# Editing a nanobody against a thioesterase domain-containing protein

Our target is a thioesterase domain-containing protein from Betaproteobacteria: MAAFMQKIPFSQHLGIKVDALQKGMARLSMAIRPEFMTSWGTAHGGSILALLDITLSMTARTLYDPPRSIMTIDLSTQFIGTTTGILRAEGRVLKAGQTTVFCEGEARSDAGELVAKAIGTFRTRSPK

Our starting nanobody, numbered sequentially along its chain, is: QVQLVESGGGSVQAGGSLRLSCAASGNVSSIFAMGWFRQGPGKEREGVASIVRSLGLTYYTDSVKGRFTISQDNAKNTIYLQMNSLKPEDTAMYFCAGMKLWTRNWHRPSSVDYWGRGTQVTVSS

The two are predicted to dock like this:
Amino acid sequence: MAAFMQKIPFSQHLGIKVDALQKGMARLSMAIRPEFMTSWGTAHGGSILALLDITLSMTARTLYDPPRSIMTIDLSTQFIGTTTGILRAEGRVLKAGQTTVFCEGEARSDAGELVAKAIGTFRTRSPK
Amino acid sequence: QVQLVESGGGSVQAGGSLRLSCAASGNVSSIFAMGWFRQGPGKEREGVASIVRSLGLTYYTDSVKGRFTISQDNAKNTIYLQMNSLKPEDTAMYFCAGMKLWTRNWHRPSSVDYWGRGTQVTVSS
């Protein structure tokens, strides 16, 4: 089960790194390469969304031992700033129900400036 | 209170293999990640491998990549270190470690909240 997470092609393609983990929290980071930028040369909103979705999904997964499958139900994001360097995200659990996990988080530039704030809802299923 | 008990150490010729085990007991719910550290003669204690228990994510220092494999049996609160292609440089006291928080600096002793007593691994040339 856990080996599947390390083999997710999308996360590997994005170059997402795990910076910190504990029960109910994940911090991930991603360097904003030119392919991830808008025509103005800053992080594309889609790139910011991808990091936040994966970060909050990982946050939900930290609650379960053994691991459970996690699927995004929704993700609502406010785009506040941007960056050309490293984007850093932190997710935190708001509430875990029987099959549903609510998370919040934010993405910041390497200098600590707020780039985006998100809330998300995730569905969990017990391993078969 | 958490107790970590290592086993599986011993002597082996270079090129050989050993498998270490570490069983955790007590307040094991306080352990988010576990790992292996080692301390060679006259050296500081250094990380070898770590595993994030709930996610099964594994991490290795460069000196052991491809030769060592960390794994777990969460039903027994136990982690393992399969050590293959052993070299004399791998000679060290090997310690099980428990961490409440995993970070990219997991390989530093300051990241560890709970230590085992250690098990000796000796690799002769």

All structures and binding effects here are computed predictions, not experimental findings.

## Design 1: S to A at position 54, L to R at 55, Y to W at 59

We begin in the binder's CDR2, with the starting nanobody as the reference. S54 rests against target D65, L55 sits among target L21, M58, R61 and T62, and Y59 grazes target V18.

This design scores far below the reference, with no reliable pose. Arginine probably suits position 55 poorly, bringing positive charge among nonpolar groups and beside target R61, though we cannot separate the three edits.

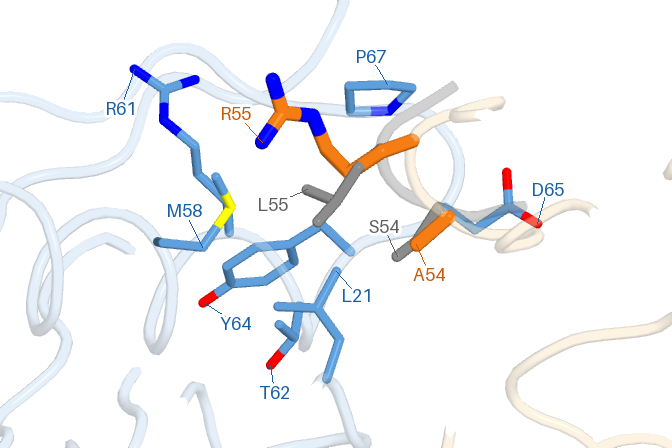
L to R at position 55 and S to A at 54, with old side chains gray, new ones orange, and target residues including M58, R61 and D65 blue. The close-ups each come from a single predicted structure, whose polar contacts are dashed; the text goes by what most predictions agree on, which may be fewer bonds.

## Design 2: F to Q at position 32, S to H at 54, L to Q at 55

Now we edit S54 and L55 along with F32 in CDR1, whose ring lies against target L21, Q22, K23 and T62.

Predicted binding is greatly reduced, and the nanobody cannot be placed with confidence. Two hydrophobic side chains have become amides, which are costlier to bury. That is a plausible cause, although the histidine may contribute.

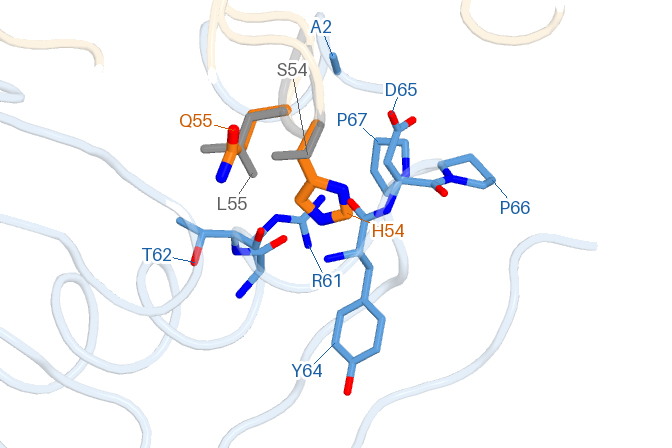
L to Q at position 55 and S to H at 54, overlaid on the reference pose near target R61, T62 and D65.

## Design 3: S to G at position 54, Y to I at 59

Here we remove the serine side chain beside target D65 and replace the tyrosine that brushes target V18.

Predicted binding is essentially unchanged, so we keep the reference. G54 skims target Y64, D65 and P67, while I59 just reaches target M1. Neither original side chain seems essential, which sharpens our suspicion of position 55 in the earlier losses.

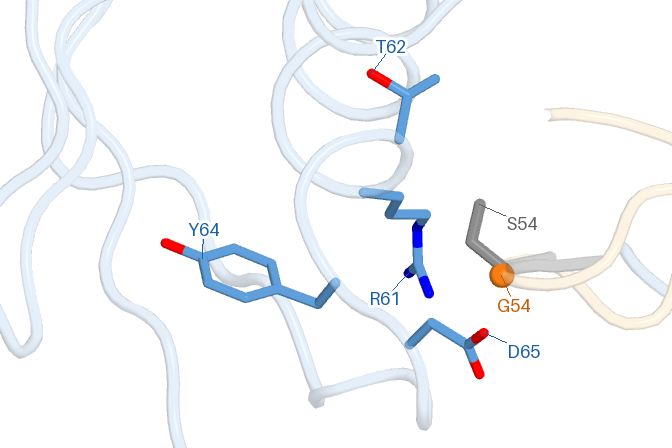
S to G at position 54, near target T62, Y64 and D65.

## Design 4: L to Y at position 57

Binder L57 makes only glancing contact with target M5, Q6 and L21. What does a tyrosine do there?

It is predicted to improve binding, and this becomes the reference. Y57 settles against target M58, and binder Y59 now meets target A3. The longer, aromatic side chain probably fills space that leucine leaves open.

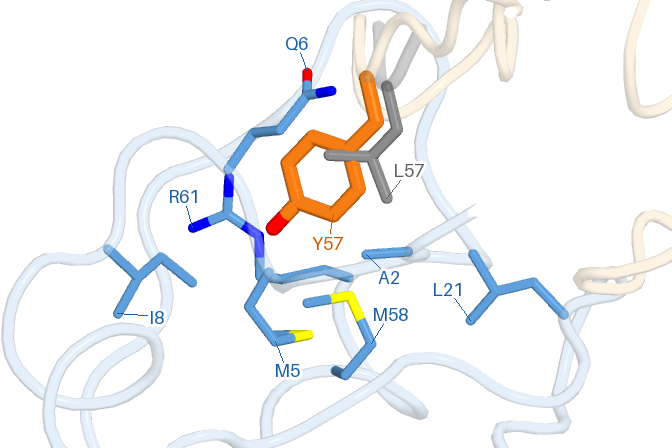
L to Y at position 57, near target M5, Q6, L21 and M58.

## Design 5: L to F at position 101

Let us turn to CDR3, where L101 leans on target Q22, and put in a phenylalanine.

The design ranks lower, and we set it aside. F101 only grazes target L21 and Q22. Farther off, binder L55 loses target M58 and binder Y59 loses target A3, suggesting that in this setting the ring shifts how the nanobody sits.

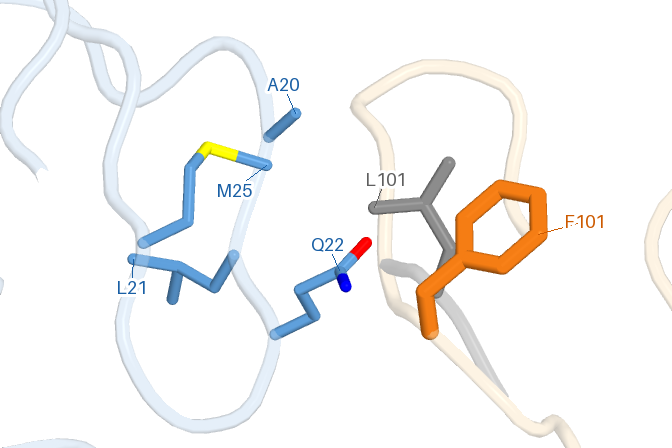
L to F at position 101, near target A20, L21 and Q22.

## Design 6: F to I at position 32, S to R at 54, L to R at 55

Binder F32 and L55 both touch target L21 and T62, while S54 lies against target D65. We replace the ring with a branched chain and add two arginines.

The result is a large predicted loss, with no dependable pose to inspect. As in design 1, charge at position 55 is a reasonable suspect, but either companion edit could matter.

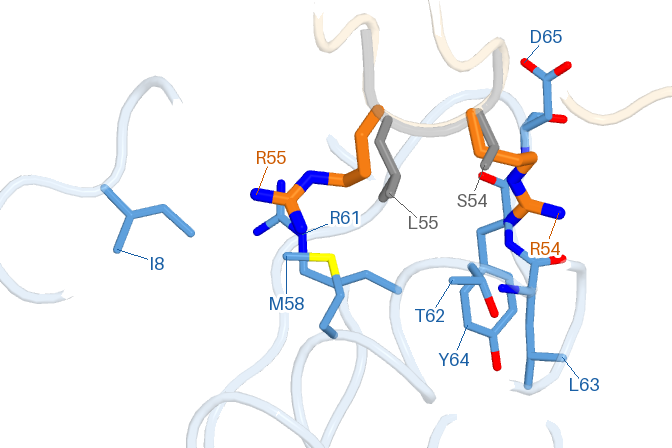
L to R at position 55 and S to R at 54, overlaid on the reference pose near target M58, R61 and D65.

## Design 7: L to V at position 55, Y to R at 59

This time we shorten the leucine that spans target L21, M58, R61 and T62, and put arginine where tyrosine meets target A3.

The pair is predicted to impair binding severely. V55 keeps target M58 and R61 but loses L21 and T62, and R59 finds no stable partner. Binder Y57 also trades target M58 for V18. Position 55 may need reach as well as hydrophobicity, though the arginine clouds that reading.

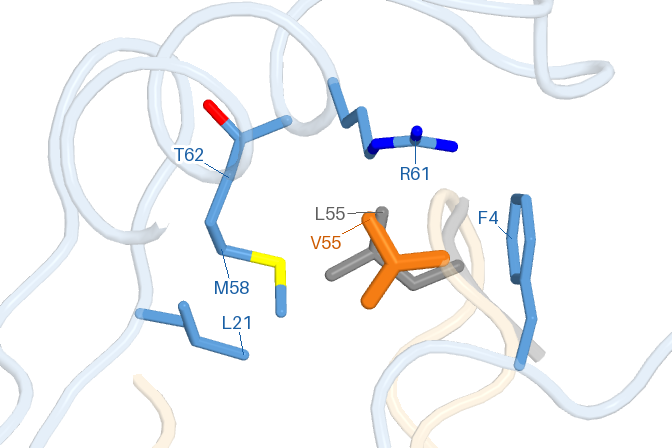
L to V at position 55, near target L21, M58, R61 and T62.

## Design 8: R to E at position 104

Binder R104 forms a salt bridge and a backbone hydrogen bond with target D19, yet also sits near the positive target K17. We reverse its charge.

Predicted binding is reduced, so arginine stays. E104 keeps the backbone bond but sets a negative charge beside target D19, and binder T58 loses its hydrogen bond to target Q6. Pairing with the aspartate appears to matter more than avoiding the lysine.

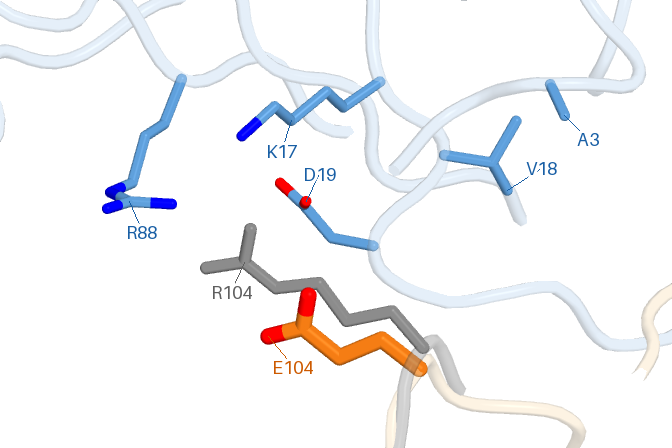
R to E at position 104, near target K17 and D19.

## Design 9: G to S at position 56, L to F at 101, T to D at 103

In the reference, G56 brushes target K7, L101 rests on target Q22, and T103 lightly touches target D19 and A20.

This combination scores above the reference, and all three edits carry forward. F101 contacts target A20 and Q22, D103 also meets A20, and S56 skims target Q6, K7 and P67. Binder S54 shifts from target D65 to T62.

Recall that the same phenylalanine alone gives a predicted loss. Its companions may help the loop seat the ring, but we cannot credit any single edit.

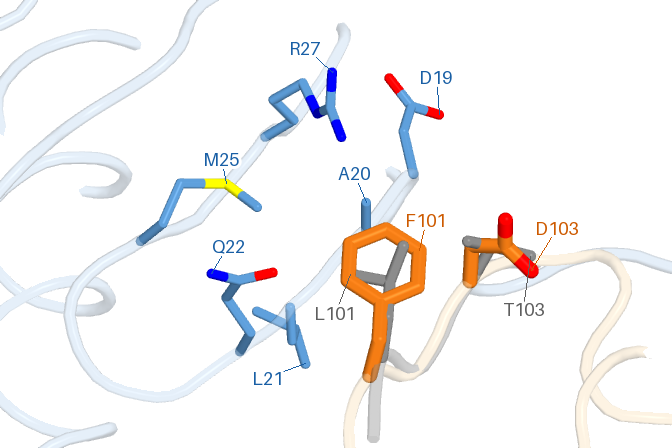
L to F at position 101 and T to D at 103, near target D19, A20, Q22 and R27.

## Design 10: A to V at position 33, R to S at 53

Binder A33 has no lasting contact with the target, whereas R53 lies against target D65 and forms a salt bridge with it.

We get a predicted gain and a new reference. S53 hydrogen-bonds to target D65, and V33 still has no steady partner. Binder W102 gains packing against target L21, while R104 keeps only its salt bridge to target D19. These contacts do not clearly explain the gain; perhaps the edits let the loops settle differently.

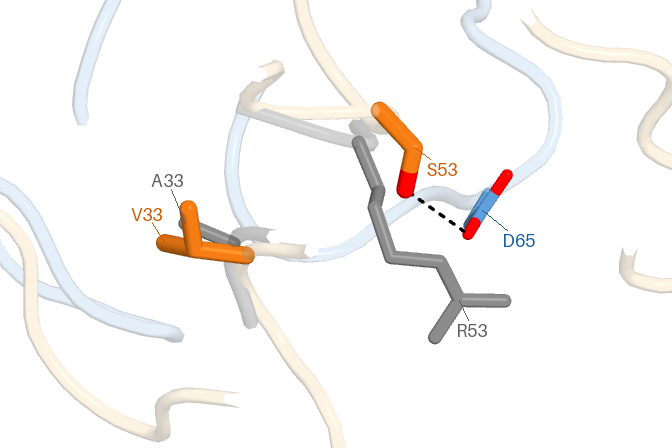
R to S at position 53 and A to V at 33, with target D65.

## Design 11: F to Y at position 32, R to D at 104

Next we add a hydroxyl to the ring that touches target L21, Q22, K23 and T62, and replace the arginine paired with target D19.

The design ranks far lower. Y32 keeps the same neighbors, while D104 makes a backbone hydrogen bond with target D19 but faces its like charge. Binder F101 also loses target A20. Repulsion would fit design 8, although burying the hydroxyl could add a cost.

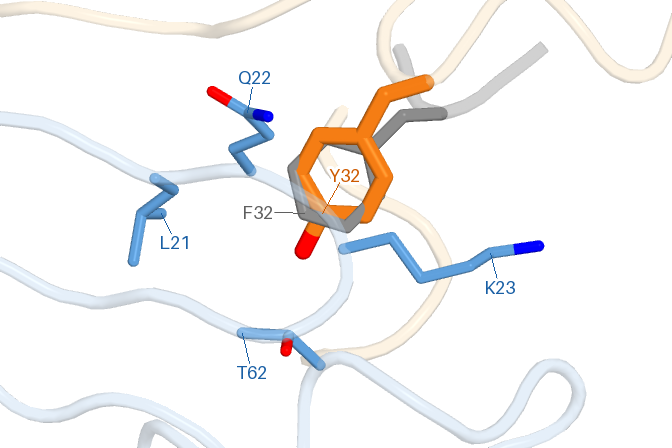
F to Y at position 32, near target L21, Q22, K23 and T62.

## Design 12: Y to P at position 57

By now, binder Y57 lies against target Q6 and M58 and hydrogen-bonds to the backbone of that glutamine. Suppose we make it proline.

Predicted binding is sharply reduced. P57 touches target F4 instead, binder T58 loses its bond to target Q6, and binder W102 loses target A3. New contacts at binder positions 54 and 55 do not compensate. Proline likely costs us both the ring's packing and the local backbone geometry.

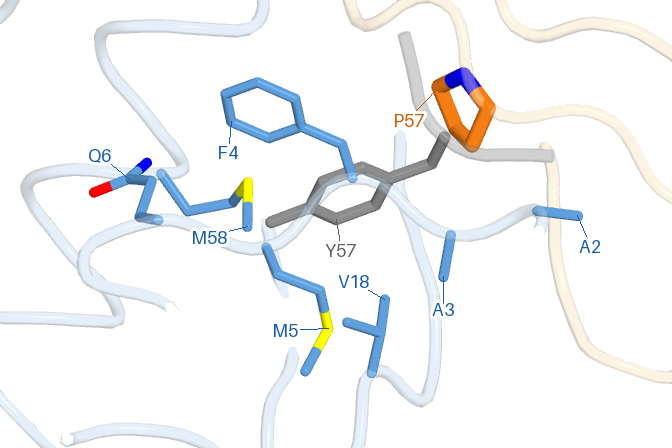
Y to P at position 57, near target F4, Q6 and M58.

## Design 13: S to N at position 56, F to H at 101, W to R at 102

Binder S56 has a backbone hydrogen bond to target K7, and F101 covers target A20 and Q22. W102 touches target A3, V18 and L21, pairing backbones with the last.

The predicted loss is large, and no convincing pose emerges. Arginine seems a poor substitute for tryptophan on such a nonpolar patch, though this design does not isolate it.

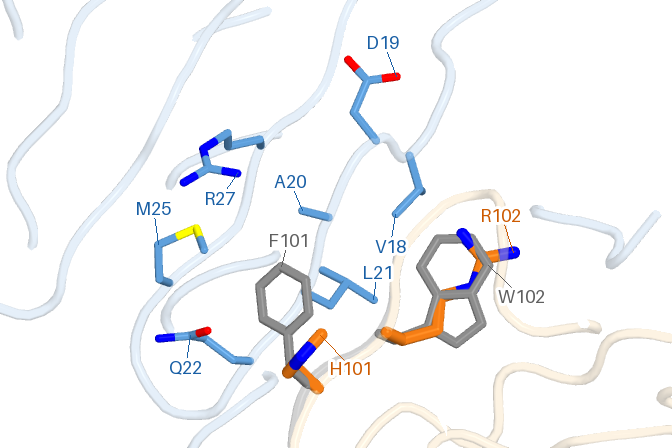
W to R at position 102 and F to H at 101, near target V18, A20, L21 and Q22.

## Design 14: S to P at position 53, Y to R at 57, D to I at 103

Consider three separate contacts: binder S53 bonds to target D65, Y57 engages target Q6 and M58, and D103 rests on target A20.

Together these edits score far below the reference, leaving the pose uncertain. Losing the tyrosine would fit design 12, and proline may distort CDR2, but we have no contacts to check.

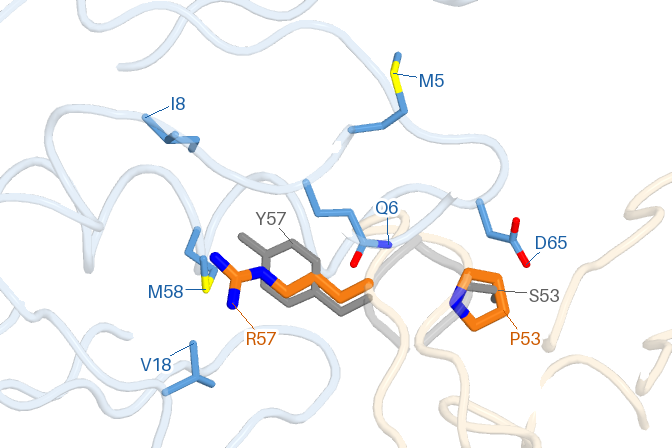
Y to R at position 57 and S to P at 53, near target Q6, M58 and D65.

## Design 15: T to H at position 58

Binder T58 makes a backbone hydrogen bond to target Q6. Does its side chain matter?

Histidine is predicted to impair binding, so we keep threonine. H58 holds no steady contact with the target. Threonine branches close to the backbone, which may favor the shape that the hydrogen bond needs.

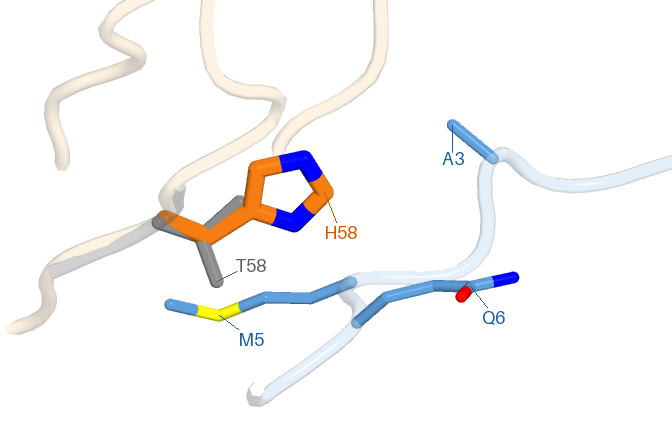
T to H at position 58, near target A3, M5 and Q6.

## Design 16: L to T at position 55, T to S at 58

Both side chains get smaller here. L55 currently touches target L21, M58 and R61, and binder T58 bonds to target Q6.

This design ranks much lower. T55 retains target M58 and makes a backbone hydrogen bond to R61, but loses L21. Binder S58 merely grazes target A2 and A3, and both it and Y57 lack the bonds to target Q6. Binder W102 also loses packing on target A3 and L21. The shorter side chains seem to loosen both loops.

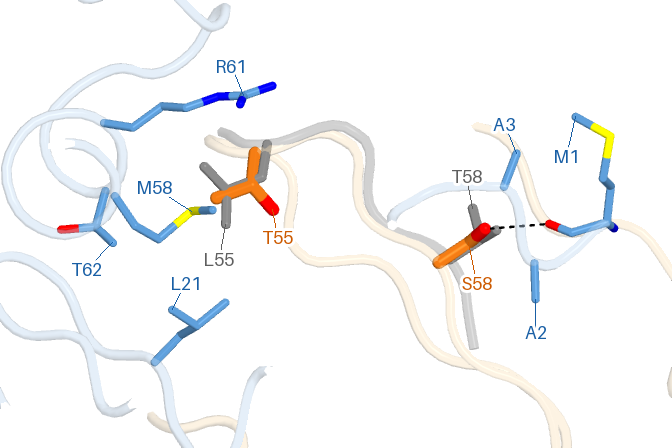
L to T at position 55 and T to S at 58, near target A3, L21, M58 and R61.

## Design 17: S to N at position 54, F to V at 101, D to A at 103

Binder S54 sits against target T62, while F101 and D103 share target A20, with the ring also reaching Q22.

Predicted binding is greatly reduced, and the reference stands. N54 hydrogen-bonds to the backbone of target T62 and Y64, but binder S53 loses its bond to target D65, and V52 and L55 lose target L21. V101 keeps only target Q22, and A103 scarcely reaches the target. The added hydrogen bonds apparently cannot repay the lost packing.

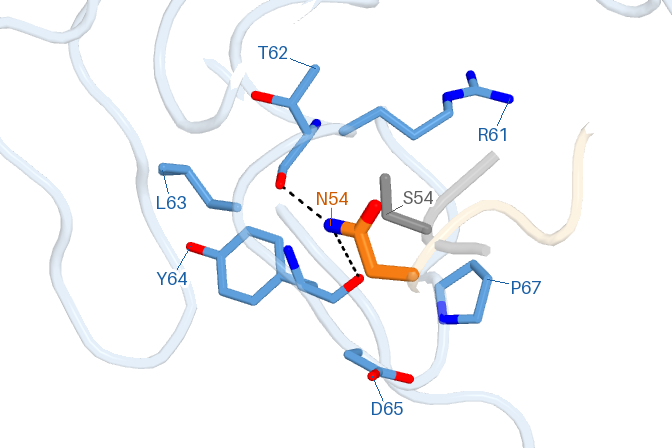
S to N at position 54, near target T62, Y64 and D65.

## The edits we keep and what this target favors

Our best is design 10, which ranks far above the start in predicted binding and has a confident modelled interface. It carries A to V at position 33, R to S at 53, G to S at 56, L to Y at 57, L to F at 101 and T to D at 103.

Its sequence is: QVQLVESGGGSVQAGGSLRLSCAASGNVSSIFVMGWFRQGPGKEREGVASIVSSLSYTYYTDSVKGRFTISQDNAKNTIYLQMNSLKPEDTAMYFCAGMKFWDRNWHRPSSVDYWGRGTQVTVSS

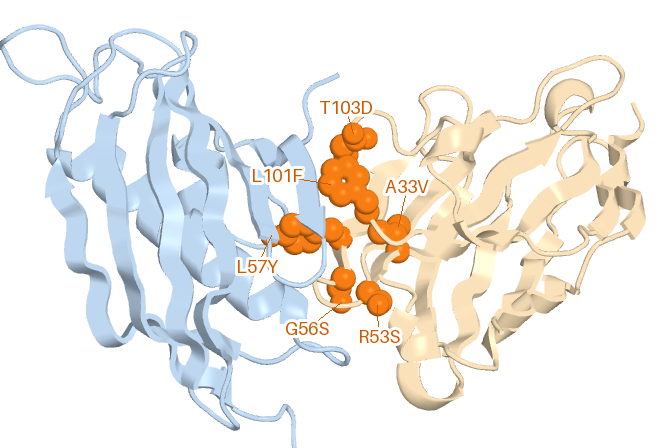
The final complex, with the target pale blue, the binder pale orange, and side chains that differ from the start as orange spheres.

So what should we take home? The predictions favor hydrophobic cover around target L21, supplied by binder F32, V52, L55 and W102. They favor tyrosine at binder position 57, reaching target M58, and threonine next door, both hydrogen-bonding to target Q6. They also favor a positive side chain at 104, facing target D19. Single edits support those last three choices.

Valine at 33, serines at 53 and 56, and F101 and D103 over target A20 are favored only as parts of combinations.

The predictions argue against negative charge at 104, proline at 57 and histidine at 58. With less certainty, because the edits come in groups, they also discourage a charged residue at 102 and anything shorter or more polar than leucine at 55.